# Reading a nanobody interface on an MmyB-like ligand binding domain

The binder covers a largely helical surface of its target, an MmyB-like transcription regulator ligand binding domain-containing protein. Aromatic and aliphatic side chains lie there beside small polar residues and arginines.

Target sequence: MRPRPFPDDLVQAQQEWSHTYHRLAHRPDRTELRRRLNQLSTAVLFHPYWQEHGRTPAAWWELRSLGRGERSWR

Starting nanobody sequence: DVQLQASGGGSVQAGGSLRLSCVASQNISRFFELGWYRQVPGSQRERVALIVDDIAAYAGSVEGRFTISRDNAKNSIYLQMNNLKPEDSAVYYCRANGTRGYWGQGTQVTVSS

Predicted complex (target, then binder):
Amino acid sequence: MRPRPFPDDLVQAQQEWSHTYHRLAHRPDRTELRRRLNQLSTAVLFHPYWQEHGRTPAAWWELRSLGRGERSWR
Amino acid sequence: DVQLQASGGGSVQAGGSLRLSCVASQNISRFFELGWYRQVPGSQRERVALIVDDIAAYAGSVEGRFTISRDNAKNSIYLQMNNLKPEDSAVYYCRANGTRGYWGQGTQVTVSS
């Protein structure tokens, strides 16, 4: 059983990032999506969790998989 | 171990541009997180820009004006700084982070009005 190391707000930011990224890929000229993606990138990359626990490749890939897991619902 | 050499700082008038460079002594592709930080005397060192696995993020105060990039072939990290403002004046430090973190020695940026 995989532990749950990430705060809920970090997981939600990653999931919204994945949604916004896919929408931007279909509508690359939409500045509001690019601006939102930038905001979400900041929320994810600058999240305090990383200062407390370190940003390792394993932890990063685990977070990224949670964004993809939301997508697997569909 | 890993040495990071930052350069490209200097004095410029407001509205100007500078390009900071940071050359690593080893292959930077081994580093999962790369970044630029800055510090004004008496303040905490603050994050300016990060690249993690090709995703870049910026402090709100510099978004749209600064661009972080990397060139693995040259073992280099860059910060393109456009439309510079006096509040951007600081010592800028590059960082490469993986299982251990490494810092550059810093390069001074001074923006006069």

Numbering is sequential along each chain, with no antibody scheme. All structures and outcomes here are model predictions, plausible but untested by experiment. Every change is in the binder, and each variant is compared with the reference, the best design up to that point.

## 1. Positions 50 and 55

What do L50I and I55P do in CDR2? Predicted binding is weaker. Binder Ile50 still meets target Phe46. Binder Pro55 keeps target Trp17 and Ser41 and adds Leu37, but gives up Leu45, Trp60 and Arg64. Proline's short ring probably cannot span this patch, a loss that a new salt bridge from binder Asp53 to target Arg64 does not offset.

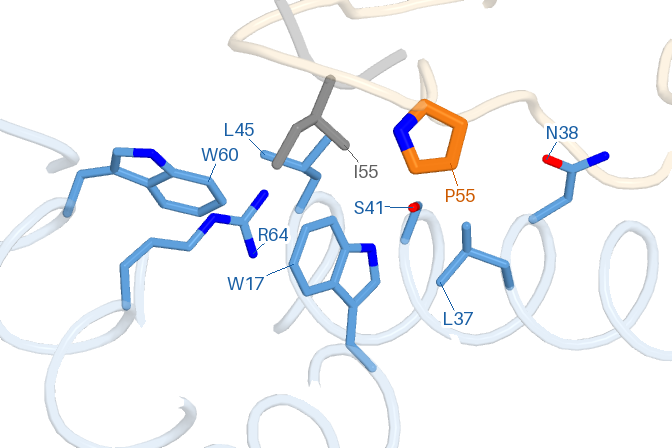
I55P near target Trp17, Leu45 and Trp60, with the old side chain gray, the new one orange and target residues blue. In every panel, a dashed line is a polar contact in that particular model; only those that persist from model to model count as bonds in the text.

## 2. Positions 50 and 53

How does L50D fare with D53N? Computed binding goes down sharply, and the binder cannot be placed reliably. In the reference, binder Leu50 rests against target Phe46, and binder Asp53 against target Trp60. Burying a charge beside Phe46 could be costly, though neither change is tested alone.

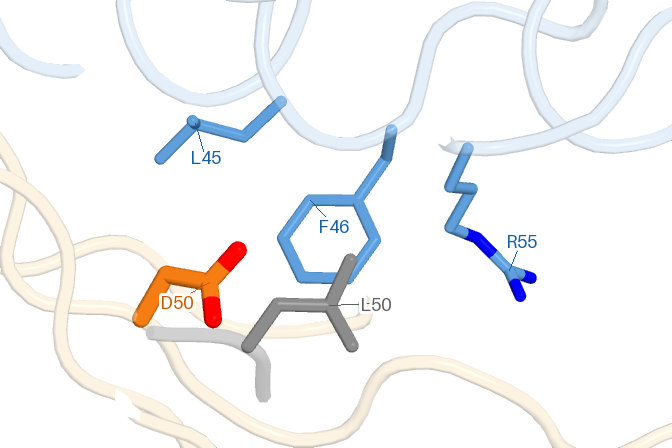
L50D beside target Leu45, Phe46 and Arg55.

## 3. Positions 50 and 57

What follows from L50I and A57L? The variant is predicted to bind far more weakly, with no trustworthy arrangement of the chains. Binder Ala57 sits against target Thr42, Leu45 and Phe46, where leucine may not fit. L50I allowed a defined complex in variant 1, which casts suspicion on A57L.

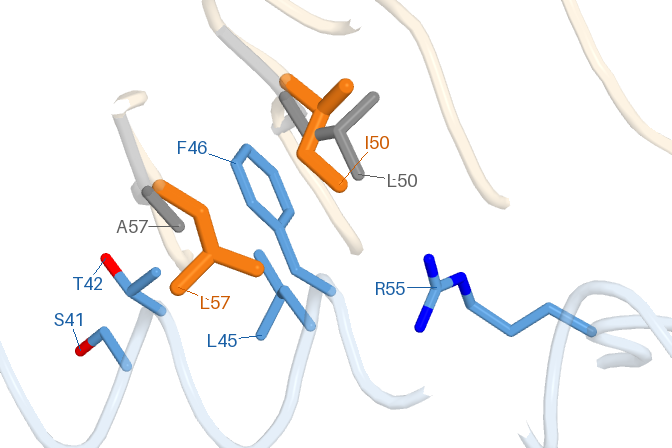
A57L and L50I laid onto the reference pose, near target Thr42, Leu45 and Phe46.

## 4. Positions 53 and 55

What happens with D53Y and I55M? Predicted binding is stronger, and this variant becomes the reference. Binder Tyr53 reaches target Trp61 as well as Trp60, which the aspartate already touched. Binder Met55 keeps target Trp17, Ser41, Leu45 and Trp60, trading Arg64 for Val44. An aromatic ring and a flexible nonpolar chain both plausibly suit this tryptophan-rich surface.

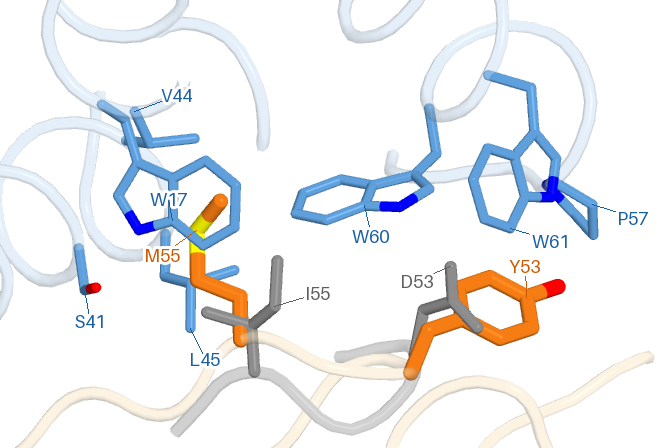
I55M and D53Y among target Trp17, Val44, Leu45, Trp60 and Trp61.

## 5. Positions 55 and 56

Do M55I and A56T make a difference? Computed binding is about the same, so the reference stays. Binder Ile55 loses target Ser41 and Val44 but regains Arg64, while Thr56, like the alanine, only grazes target Ser41 and Leu45. Binder Ala57 picks up target Ser41, and binder Tyr58 a backbone hydrogen bond to target Thr42. These exchanges seem to balance.

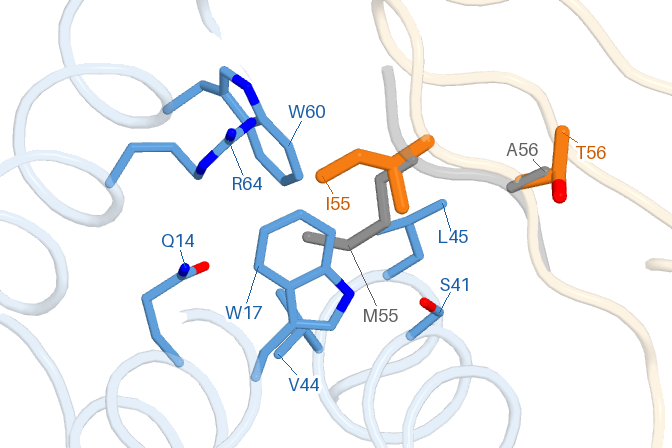
M55I and A56T near target Trp17, Ser41, Leu45 and Trp60.

## 6. Positions 32 and 55

What about F32L, in CDR1, with M55R? Predicted binding hardly moves, and neither change is kept. Binder Leu32 retains phenylalanine's contacts with target Arg55, Thr56 and Pro57, and adds Trp60. The binder's Arg55 covers most of methionine's patch, presumably using its long aliphatic stem, and hydrogen-bonds to target Gln14. However, its charge lies near target Arg64, which loses its salt bridge with binder Asp54.

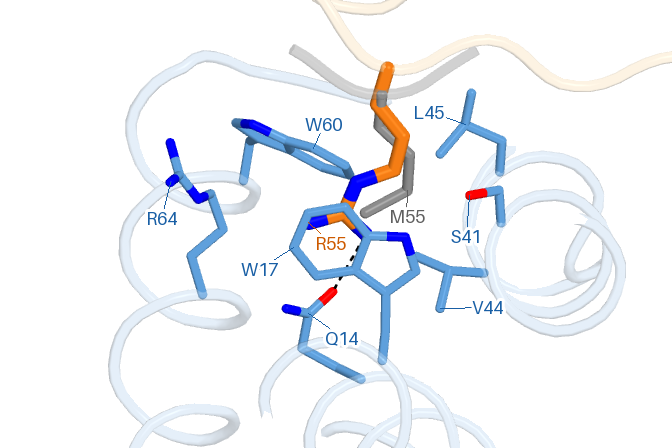
M55R near target Gln14, Trp17, Trp60 and Arg64.

## 7. Positions 50 and 57

Where do L50Q and A57R lead? Predicted binding is much weaker, and the binder's position is uncertain. Binder Leu50 and Ala57 both adjoin target Phe46. Polarity at the first site, or bulk and charge at the second, may disrupt this nonpolar contact.

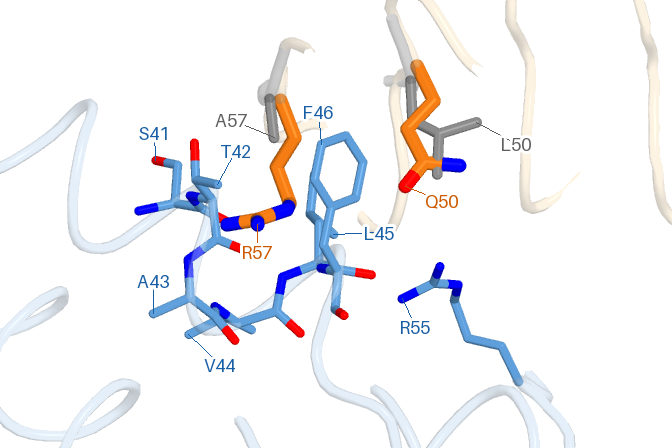
A57R and L50Q laid onto the reference pose, near target Thr42, Leu45 and Phe46.

## 8. Positions 33 and 56

What is the effect of E33L with A56H? Computed binding goes up, making this the reference. Binder Leu33 gives up glutamate's salt bridge to target Arg55 and finds no lasting partner. Binder His56 makes a backbone hydrogen bond to target Ser41, which alanine only brushed. Binder Tyr53 gains target Pro57 and Arg55, hydrogen-bonding to the latter's backbone, while binder Phe32 and Val52 shed contacts with that loop region. The gain may come from this rearrangement as a whole.

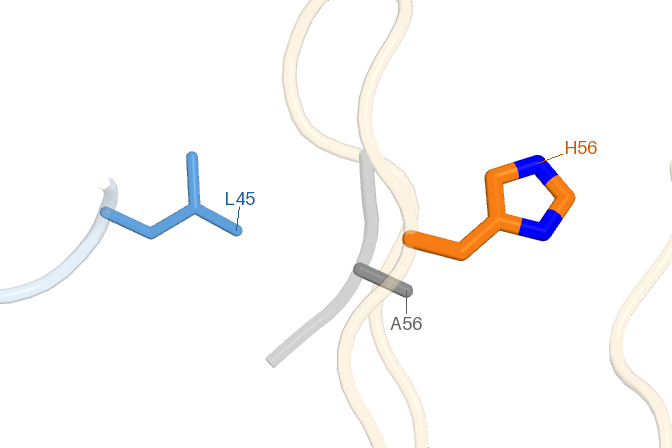
A56H beside target Leu45.

## 9. Positions 53 and 55

How do Y53D and M55I compare? This variant is predicted to bind much more weakly. Binder Asp53 hydrogen-bonds to target Trp60 and touches Trp61, but lacks tyrosine's hold on target Arg55 and Pro57. Binder Asp54 also loses both tryptophans. Binder Ile55 trades target Val44 for Arg64, and since isoleucine was tolerated in variant 5, losing the tyrosine is the likelier cause.

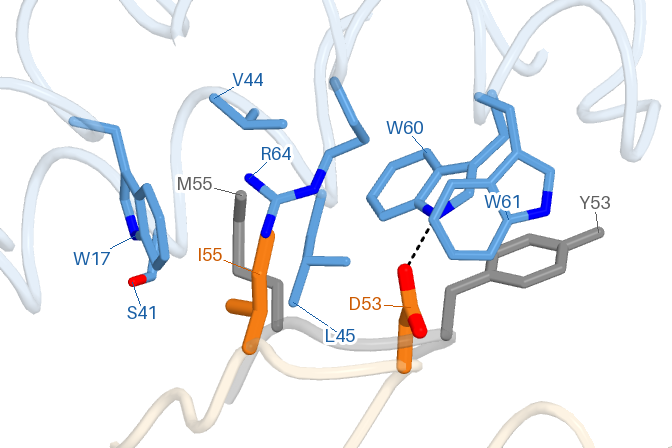
M55I and Y53D near target Trp17, Leu45, Trp60 and Trp61.

## 10. Positions 53 and 54

What comes of Y53F and D54Y? Computed binding goes down. Binder Phe53 keeps target Pro57 and Trp60 but, lacking the hydroxyl, no longer engages target Arg55. Binder Tyr54 reaches target Gln14 and Trp17, yet forfeits aspartate's salt bridge to Arg64 and hydrogen bond to Trp60. The new contacts apparently do not repay the lost polar ones.

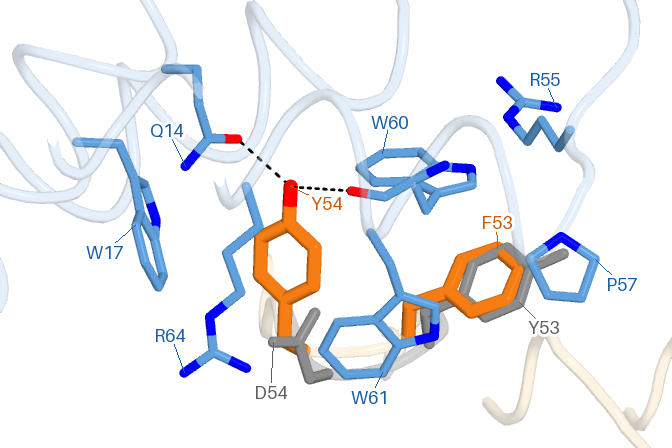
D54Y and Y53F near target Gln14, Arg55, Trp60 and Arg64.

## 11. Positions 54 and 58

How does D54F perform with Y58E? Predicted binding is far weaker, with no dependable model of the complex. Phenylalanine cannot reproduce binder Asp54's polar bonds to target Trp60 and Arg64, a plausible cost. Binder Tyr58 bonds to target Asn38 through the backbone, so the contacts say little about glutamate's effect.

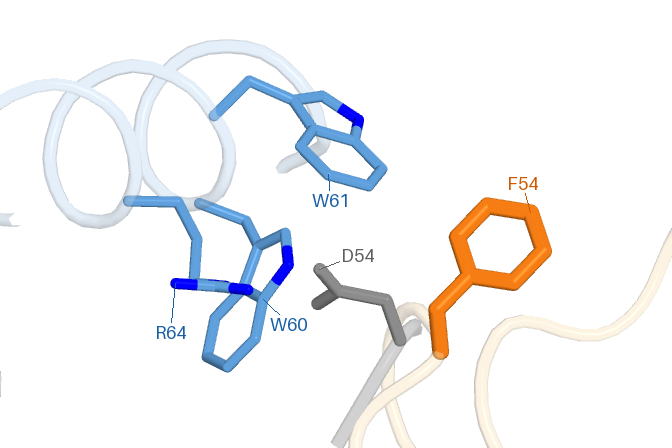
D54F laid onto the reference pose, near target Trp60, Trp61 and Arg64.

## 12. Positions 52 and 54

What do V52N and D54A bring? Computed binding drops steeply, and no convincing placement emerges. Binder position 52 turns polar where valine met target Leu45, and position 54 loses the charge that paired with target Arg64. Either could be responsible.

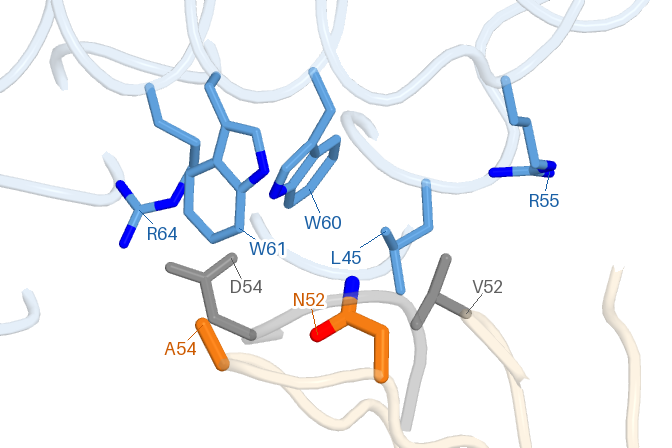
D54A and V52N laid onto the reference pose, near target Leu45, Trp60 and Arg64.

## 13. Positions 52 and 55

And V52L with M55P? The pair gives much weaker predicted binding and leaves the docking unresolved. Binder Leu52 may crowd target Leu45. Proline restricts the binder's backbone and, as variant 1 suggests, probably cannot cover methionine's patch from target Trp17 to Trp60.

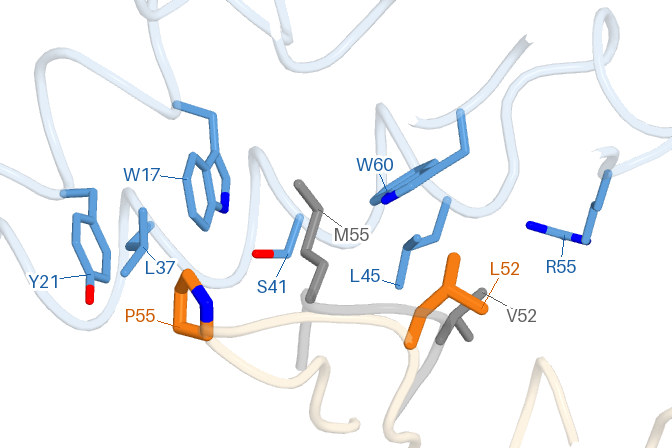
M55P and V52L laid onto the reference pose, near target Trp17, Leu45 and Trp60.

## 14. Positions 33 and 58

What results from L33E and Y58S? The variant is predicted to bind more tightly and becomes the reference. Binder Glu33 restores the salt bridge to target Arg55. The binder shifts, moving position 58's backbone hydrogen bond from target Asn38 to Thr42. Binder Phe32 regains target Thr56 and Pro57, while binder Tyr53 and Asp54 lose their hydrogen bonds to target Arg55 and Trp60, respectively. The charge pair may help, but variant 8 improved without it, and the smaller serine may contribute.

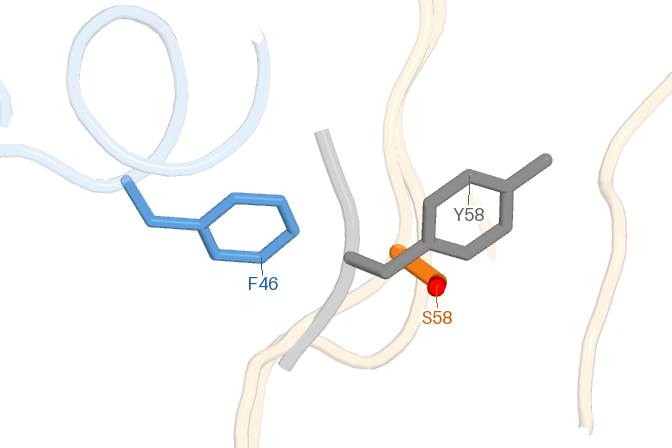
Y58S near target Phe46, with the old binder laid onto the new pose.

## 15. Positions 32 and 59

How do F32A and A59V turn out? Computed binding goes down greatly. Binder Ala32 loses phenylalanine's contacts with target Arg55, Thr56 and Pro57, and binder Glu33 nestles less against that arginine. Binder Val59 touches target Phe46 as alanine did. With leucine tolerated in variant 6, the likely problem is too little bulk at position 32.

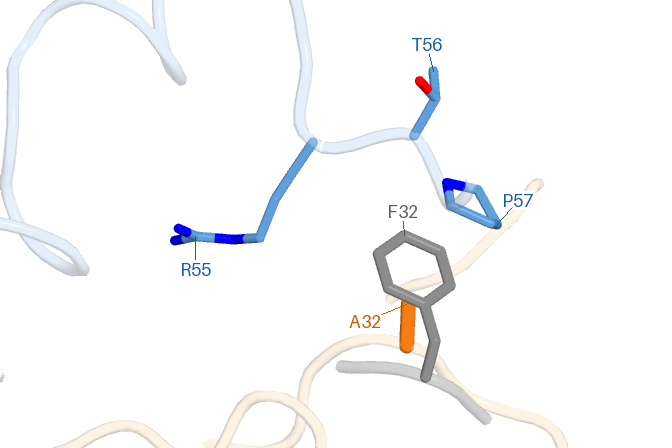
F32A beside target Arg55, Thr56 and Pro57.

## 16. Positions 53 and 59

What do Y53V and A59F yield? Predicted binding is weaker. Binder Val53 keeps target Trp61 but loses Pro57 and Trp60, probably for lack of reach. Binder Phe59 finds no partner beyond target Phe46. Binder Phe32 gains target Trp60, while binder Leu50 loses target Leu45.

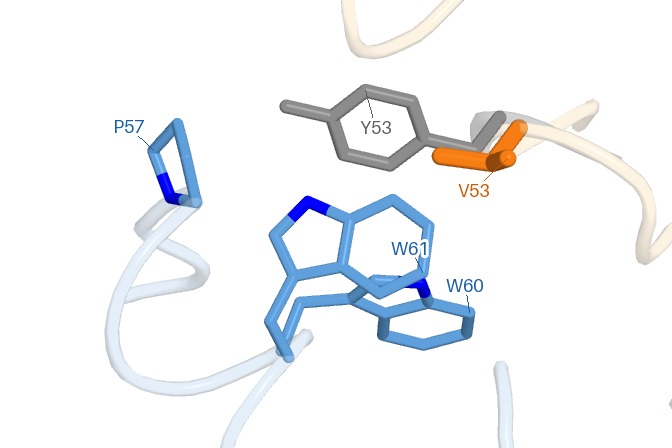
Y53V beside target Pro57, Trp60 and Trp61.

## What this target wants from a binder

Variant 14 is the best overall, with far stronger predicted binding than the start and a confidently modelled interface. It carries D53Y, I55M, A56H and Y58S, with binder Glu33 restored.

Final sequence: DVQLQASGGGSVQAGGSLRLSCVASQNISRFFELGWYRQVPGSQRERVALIVYDMHASAGSVEGRFTISRDNAKNSIYLQMNNLKPEDSAVYYCRANGTRGYWGQGTQVTVSS

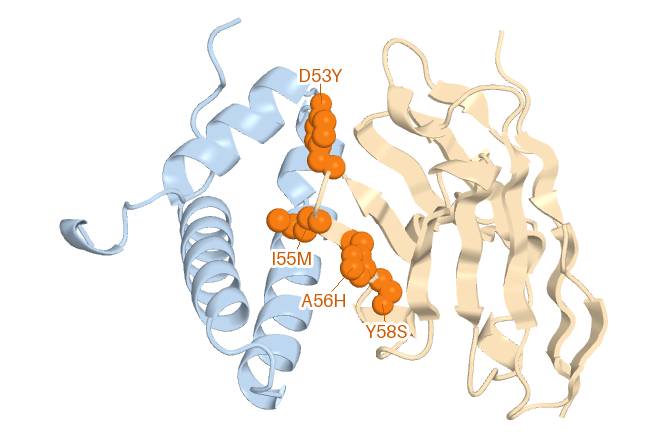
The final complex, with the target pale blue, the binder pale orange and side chains that differ from the start as orange spheres.

The predictions favor an interface carried mainly by CDR2. They prefer tyrosine at binder position 53, against target Pro57, Trp60 and Trp61, and a sizeable side chain at 55, across target Trp17, Leu45 and Trp60. Methionine serves there, with isoleucine and arginine apparently tolerated. Binder Leu50, Val52, Ala57 and Ala59 supply modest nonpolar side chains around target Thr42, Leu45 and Phe46, while CDR1 position 32 seems to need a large hydrophobe by target Pro57.

The favored design also pairs binder Asp54 with target Arg64 and, less certainly essential, binder Glu33 with target Arg55. Binder His56 and Ser58 accompany gains, but their side chains' roles are unclear.

Because changes come in pairs, individual lessons remain inferences. The predictions argue against proline at binder position 55, polar residues at 50 or 52, extra bulk at 52, 57 or 59, small residues at 32 or 53, and removing the charge at 54.